# Substitutions in a nanobody against a GntR-type protein

The target is an HTH gntR-type domain-containing protein from Actinomycetes. The site lies on helices and adjoining loops in its N-terminal half.

Target sequence: MVERTGRAGYLQIADDLRERIRTGEMAPGSPLPSTARLAETYEVSLGVVKMAVGILRTEGLVVGQQGKGVFVREGAAPEPSGTSEDPLTEIRAALREQSRRIERLEATVAELGGRSASAKK

Starting binder, a 115-residue nanobody: QLQLVESGGGLVQAGGSMRLSCAASRNVFTLKVGWHRQAPGKQRELVAKIAIGRIDYADSVKGRFTISRDNTKNTVYLQMNSLKVEDTAVYYCAAEDPLTGYTYWGQGTQVTVSS

Backbone model:
Amino acid sequence: MVERTGRAGYLQIADDLRERIRTGEMAPGSPLPSTARLAETYEVSLGVVKMAVGILRTEGLVVGQQGKGVFVREGAAPEPSGTSEDPLTEIRAALREQSRRIERLEATVAELGGRSASAKK
Amino acid sequence: QLQLVESGGGLVQAGGSMRLSCAASRNVFTLKVGWHRQAPGKQRELVAKIAIGRIDYADSVKGRFTISRDNTKNTVYLQMNSLKVEDTAVYYCAAEDPLTGYTYWGQGTQVTVSS
């Protein structure tokens, strides 16, 4: 059965990568996987990946470096609110970031305490 | 970070049908979500997998099993029709992060097909 999405797959891929950049999973200055690797990874066409990465480039989250690929822009983690606007917005962003860090730590602790025969990497 | 809860397993007669559900604690649209099964004395094998643009089935279940998902419920289903005794196994839901390769597993649900 072929799944039809009501939202283009490249928008979902862009959302996924944006969140990873926002949370710091993809650190500023680090390389994105190649377009070919991302296409293989998400099991989509090269064109879909190019559109998704294009959105991130337009948003200023990634930059291309000739001959080296695409990188997370230095300073691309969630914009520090200190240069823009409302202190409450800045505090909320920091709280969300801390919540994600806690979730990752809790997952690691649960994995260590609840080992199973399942494959883990 | 991601919890998977399986349901729908049990006992069914050969030729019958059963639907498994895998409820995820968050959206899994960009993950590779699949059903694996392990029969006694055999290696765990992939049964069906769903990703953004692709669905794959093991040859042994093609035409009989259908994987689907409902993103509004963060749930992935495995509809199993024309069940055979050799479909008897523990069925596991798995979600793989495609960028890291890390895989989250459910605890499994027993499916038993009687002749």

Nothing here has been made or tested; all structures and binding effects are predictions. Numbering is sequential along each chain and follows no antibody scheme. Each design modifies the baseline, the best binder so far. CDR1, CDR2 and CDR3 are the nanobody's binding loops.

## Design 1: Y102F

Binder Y102, in CDR3, has no stable target contact. Does Y102F disrupt association?

Result: No, predicted association is unaffected, and the baseline stays. F102 makes no lasting contact either, which may be why the hydroxyl is dispensable.

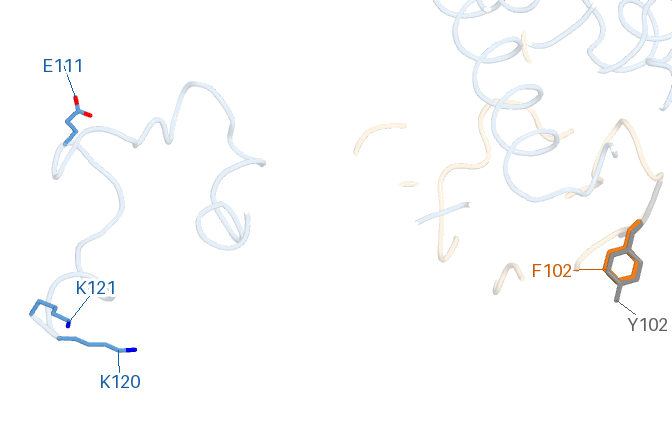
Y102F, with the old side chain gray, the new one orange, and target E111, K120 and K121 blue. Each close-up shows one of several predicted models, with close polar atoms joined by dashes; the discussion ignores those that don't recur across predictions.

## Design 2: Y102E

True or false: Y102E, placing an acid at the same unengaged position, would outperform the baseline.

Result: False, the two are predicted to tie. E102 also finds no steady partner, so its charge probably matters little. Y102 stays.

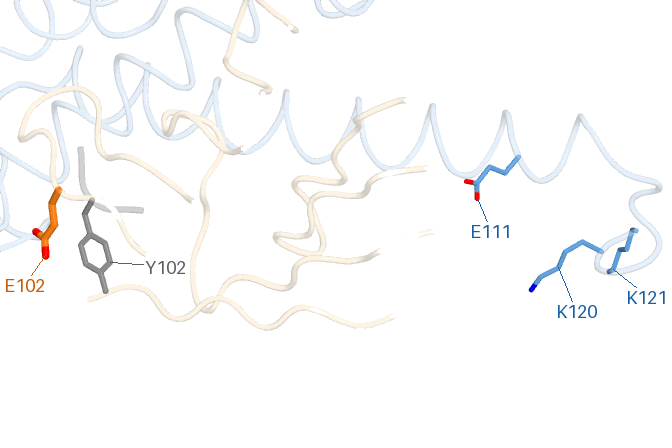
Y102E with target E111, K120 and K121.

## Design 3: F29H

In CDR1, F29 rests against target Q12. What happens to binding with F29H?

Result: Predicted binding improves, and F29H joins the baseline. H29 still meets Q12, while the pose shifts and binder I52 reaches target G9. A more polar ring may better suit the glutamine.

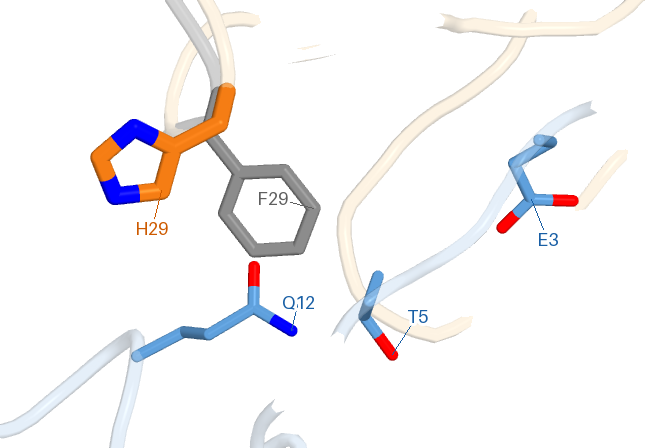
F29H with target E3, T5 and Q12.

## Design 4: K49Y

In CDR2, K49 forms a salt bridge with target E43. Does K49Y make a better binder?

Result: No, a worse one is predicted, so the baseline stays. Y49 lies against E43 and hydrogen-bonds to it, but the binder shifts, and its K32 loses packing with E43 and a hydrogen bond to the target T41 backbone. These losses, with the salt bridge, may outweigh the gain.

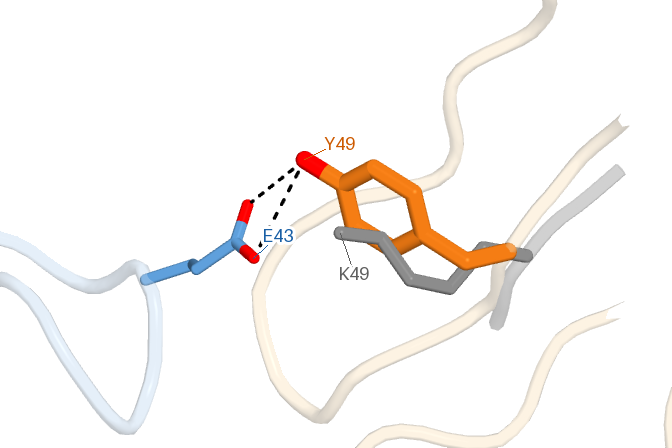
K49Y with target E43.

## Design 5: L31Y and K49Y

CDR1's L31 has no steady partner, while binder K49 pairs with target E43. If the binder carried L31Y and K49Y, would binding get stronger?

Result: Yes, it is predicted to, and both carry forward. Y49 hydrogen-bonds to E43, and Y31 only grazes target R20. In a shifted pose, binder T30 meets target Y42 and the binder P98 backbone bonds to target T41, though binder K32, I52 and R54 lose contacts. Comparison with design 4 credits L31Y, perhaps through repositioning the loops.

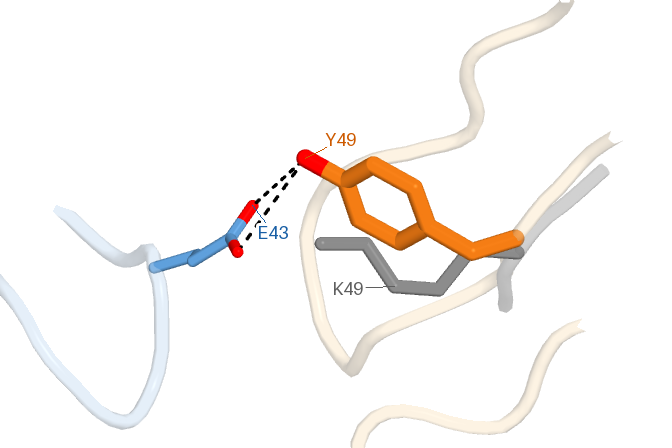
K49Y with target E43.

## Design 6: G53Y

CDR2's G53 just brushes target E43 and V44. Does G53Y disrupt association?

Result: No, predicted association is promoted, and G53Y is kept. Y53 sits against target G9 and V44 and hydrogen-bonds to the G9 backbone. The ring probably fills space that glycine leaves empty.

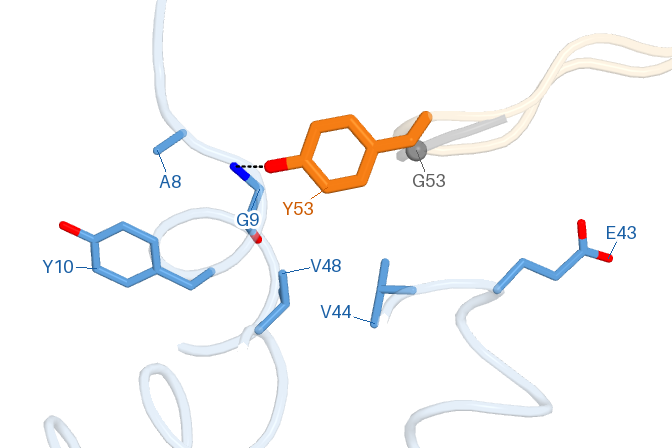
G53Y with target G9, E43, V44 and V48.

## Design 7: T30V

CDR1's T30 contacts target Q12, D16 and Y42, hydrogen-bonding to D16. True or false: T30V would outperform the baseline.

Result: False, a tie is predicted, and T30 stays. The similarly sized valine keeps those neighbors and adds target I13, possibly offsetting the lost hydrogen bond.

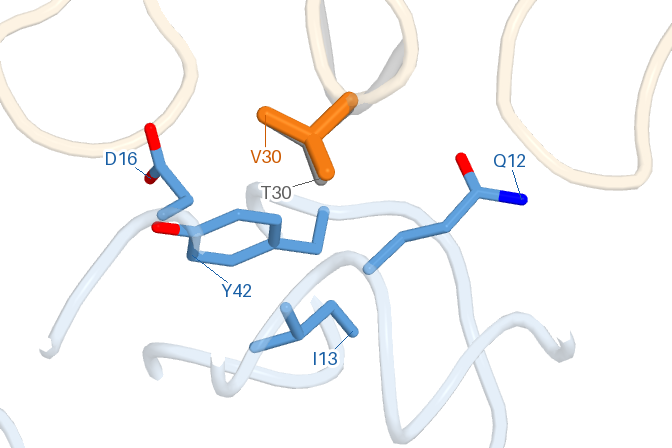
T30V with target Q12, I13, D16 and Y42, the old binder overlaid on the new pose.

## Design 8: V28I

CDR1's V28 makes no lasting target contact. What happens to binding with V28I?

Result: Computed binding improves, and V28I enters the baseline. I28 is equally unengaged, and binder P98 loses its packing with target T41. The contacts do not explain the gain.

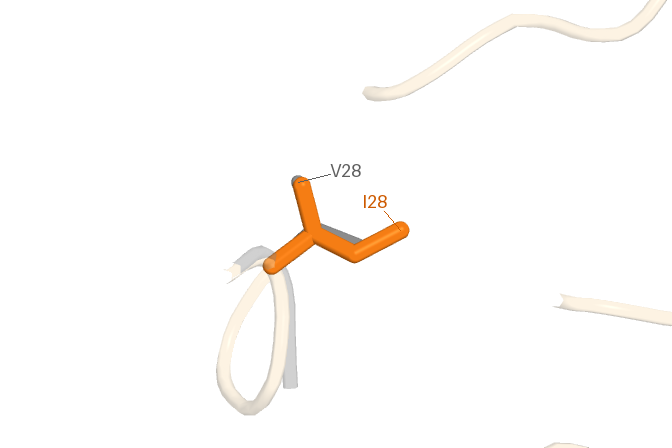
V28I, with no target residue near enough to draw.

## Design 9: T30K

Binder T30 nestles among target Q12, I13, D16 and Y42. Does T30K make a better binder?

Result: No, a far worse one is predicted, so T30 stays. K30 forms a salt bridge with D16 but loses its other neighbors and approaches positive target R20. Binder I52, P98 and L99 also lose contacts. Lysine's length and charge probably fit poorly here.

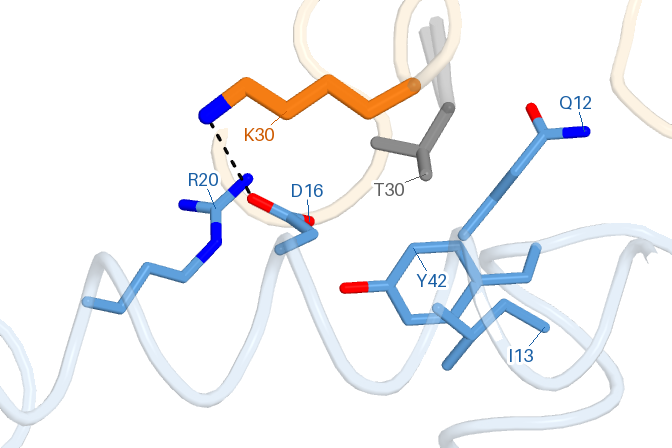
T30K with target Q12, I13, D16, R20 and Y42.

## Design 10: D97Y

CDR3's D97 forms a salt bridge with target R20, near the like charge of target E25. Would binding get stronger with D97Y?

Result: No, it is predicted to weaken greatly, and D97 stays. Y97 hydrogen-bonds to target D16 and R20, but the pose shifts and binder P98 loses its bond to target T41. A bulky neutral ring seems a poor replacement for the charge pair.

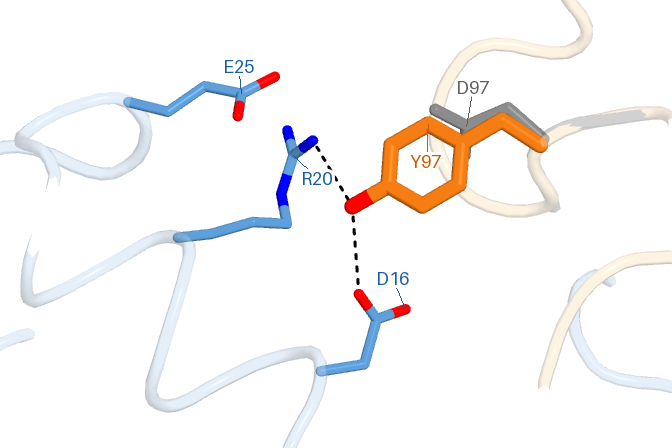
D97Y with target D16, R20 and E25, the old binder overlaid on the new pose.

## Design 11: Y49N and P98I

Binder Y49 hydrogen-bonds to target E43. CDR3's P98 leans on target Y42 and bonds through its backbone to target T41. Do Y49N and P98I together disrupt association?

Result: Yes, predicted association is severely disrupted, and neither is kept. No reliable pose emerges, so contacts offer no explanation, and neither substitution can be blamed alone.

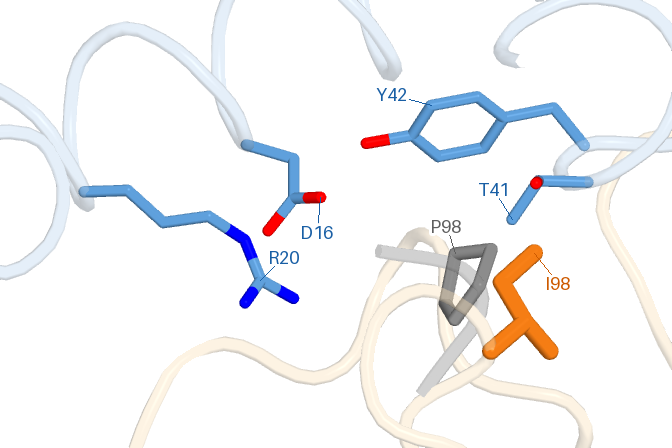
P98I with target D16, R20, T41 and Y42.

## Design 12: P98N

True or false: P98N, changing only the proline beside target T41 and Y42, would outperform the baseline.

Result: False, it is predicted to underperform badly, so P98 stays. N98 touches T41 but loses the backbone hydrogen bond and the Y42 contact. Proline's rigid ring may shape the loop for both.

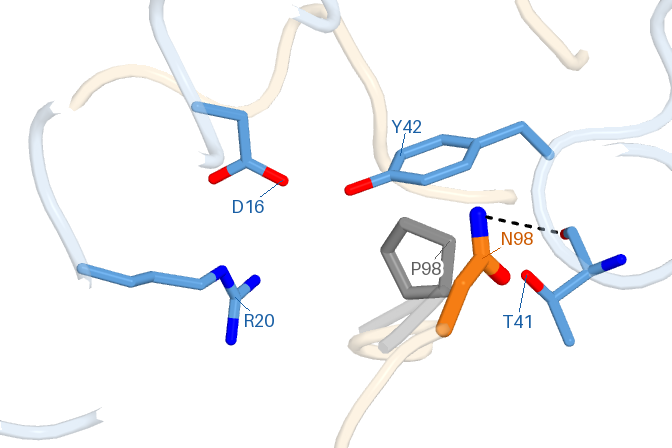
P98N with target D16, R20, T41 and Y42.

## Design 13: T30I and I52R

Binder T30 hydrogen-bonds to target D16, and CDR2's I52 presses against target I13 and V44. What happens to binding with T30I and I52R?

Result: Predicted binding gets much weaker, and both are dropped. I30 keeps most packing but lacks the hydrogen bond, while R52 makes only glancing contacts. The pose shifts: binder R26 pairs with D16, but binder K32 and Y49 lose hydrogen bonds. Arginine may suit the hydrophobic patch poorly, though neither substitution is isolated.

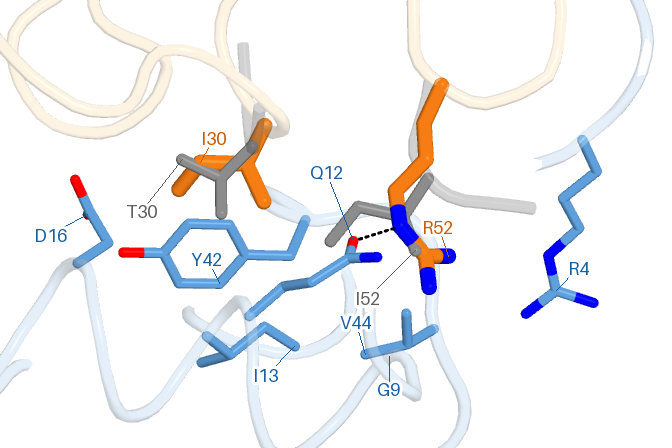
T30I and I52R with target Q12, I13, D16, Y42 and V44.

## Design 14: D97Q

Binder D97 pairs with target R20. Does the neutralizing substitution D97Q make a better binder?

Result: No, a worse one is predicted, and D97 stays. Q97 only skims R20, and despite new contacts elsewhere, binder K32 and P98 lose their bonds to target T41. As with tyrosine, losing the salt bridge probably matters.

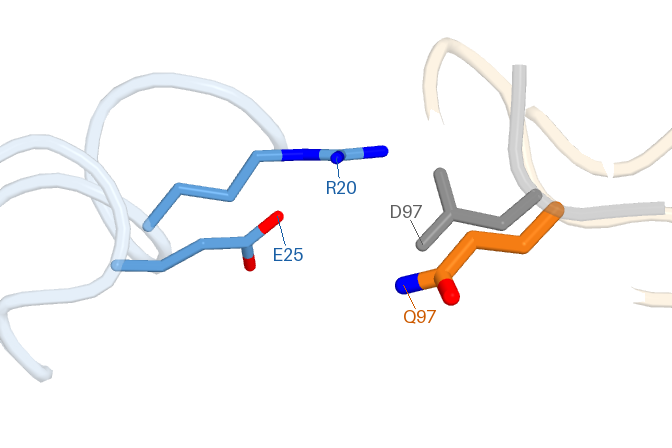
D97Q with target R20 and E25.

## Design 15: Y49K and A51I

In CDR2, Y49 hydrogen-bonds to target E43, which A51 scarcely reaches. Would binding get stronger with Y49K and A51I?

Result: No, it is predicted to weaken sharply, and neither is kept. I51 presses on target Y42 and E43, K49 only brushes E43, and binder K32 and P98 lose their bonds to target T41. Crowding around E43 is a possible cause.

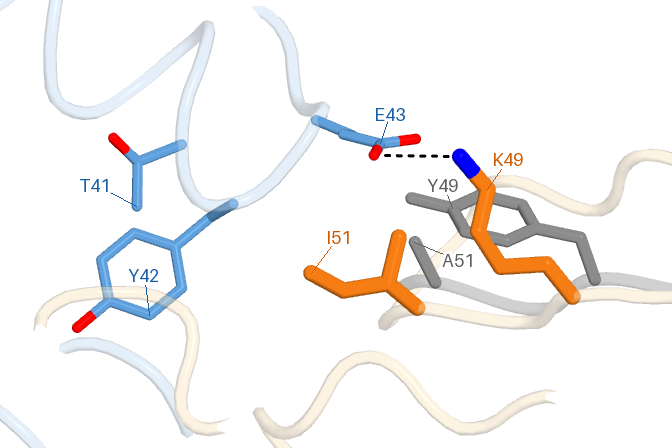
A51I and Y49K with target T41, Y42 and E43.

## Design 16: Y31F

Binder Y31 lightly touches target R20. Does Y31F disrupt association?

Result: No, predicted association is unaffected, and Y31 stays. F31 grazes R20 similarly, suggesting that the hydroxyl contributes little.

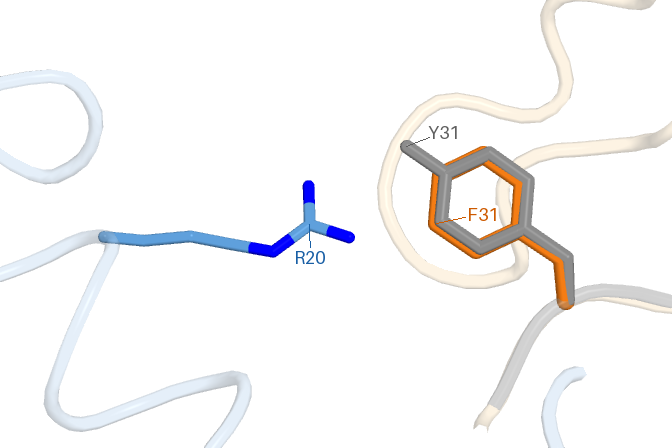
Y31F with target R20.

## Design 17: P98E

Binder P98 engages target T41 and Y42. True or false: P98E would outperform the baseline.

Result: False, it is predicted to fall far short, so P98 stays. There is no dependable pose to interpret, but the outcome again fits a role for proline in shaping the loop.

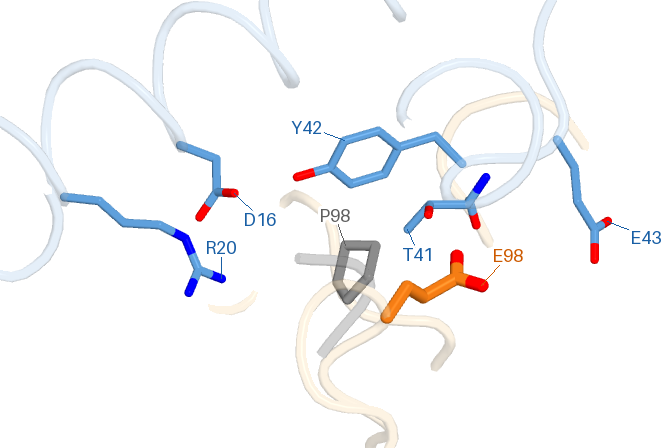
P98E with target D16, R20, T41, Y42 and E43.

## Design 18: Y49K

Binder Y49 lies against target E43 and hydrogen-bonds to it. What happens to binding with Y49K alone?

Result: Predicted binding is roughly unchanged, and Y49 stays. K49 regains its salt bridge to E43 as binder R54 loses its own, perhaps an even trade. This points to A51I as the problem in design 15. Given design 4, the preference at position 49 seems to depend on the surrounding sequence.

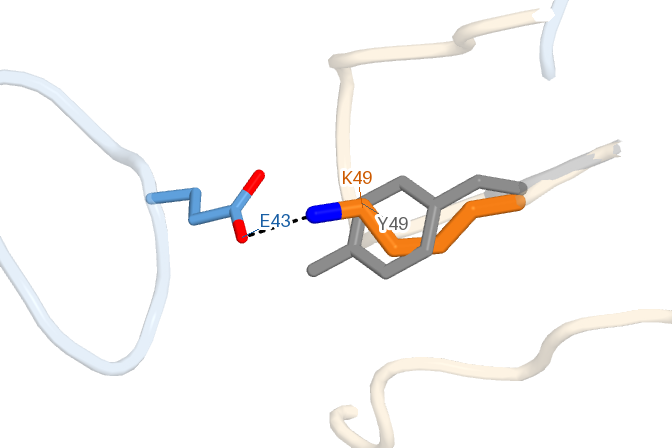
Y49K with target E43, the old binder overlaid on the new pose.

## The final design

The best design carries V28I, F29H, L31Y, K49Y and G53Y. It is predicted to bind far better than the start, with a confidently modelled interface.

Final sequence: QLQLVESGGGLVQAGGSMRLSCAASRNIHTYKVGWHRQAPGKQRELVAYIAIYRIDYADSVKGRFTISRDNTKNTVYLQMNSLKVEDTAVYYCAAEDPLTGYTYWGQGTQVTVSS

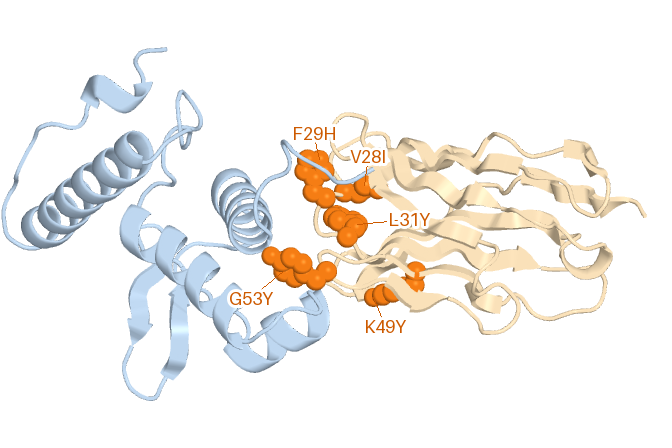
The final complex, with the target pale blue, the binder pale orange and substituted side chains as orange spheres.

## What this target wants

The predictions favor a compact threonine or valine at binder position 30, against target Q12, I13, D16 and Y42. In CDR2, the best model keeps hydrophobic I52 on target I13 and V44 and adds tyrosine at 53 to cover target G9, V44 and V48. Binder K32 and R54 supply positive charge around target E43, joined by tyrosine or lysine at 49.

In CDR3, the predictions favor aspartate at 97 for target R20 and proline at 98 for target T41 and Y42, while L99 rests on target R20, M26 and P33. In CDR1, they favor isoleucine at 28, histidine at 29 and an aromatic ring at 31, although 28 and 31 make little or no direct contact.

They argue against lysine at binder position 30, T30I combined with I52R, added bulk at 51, neutralizing D97 and replacing P98.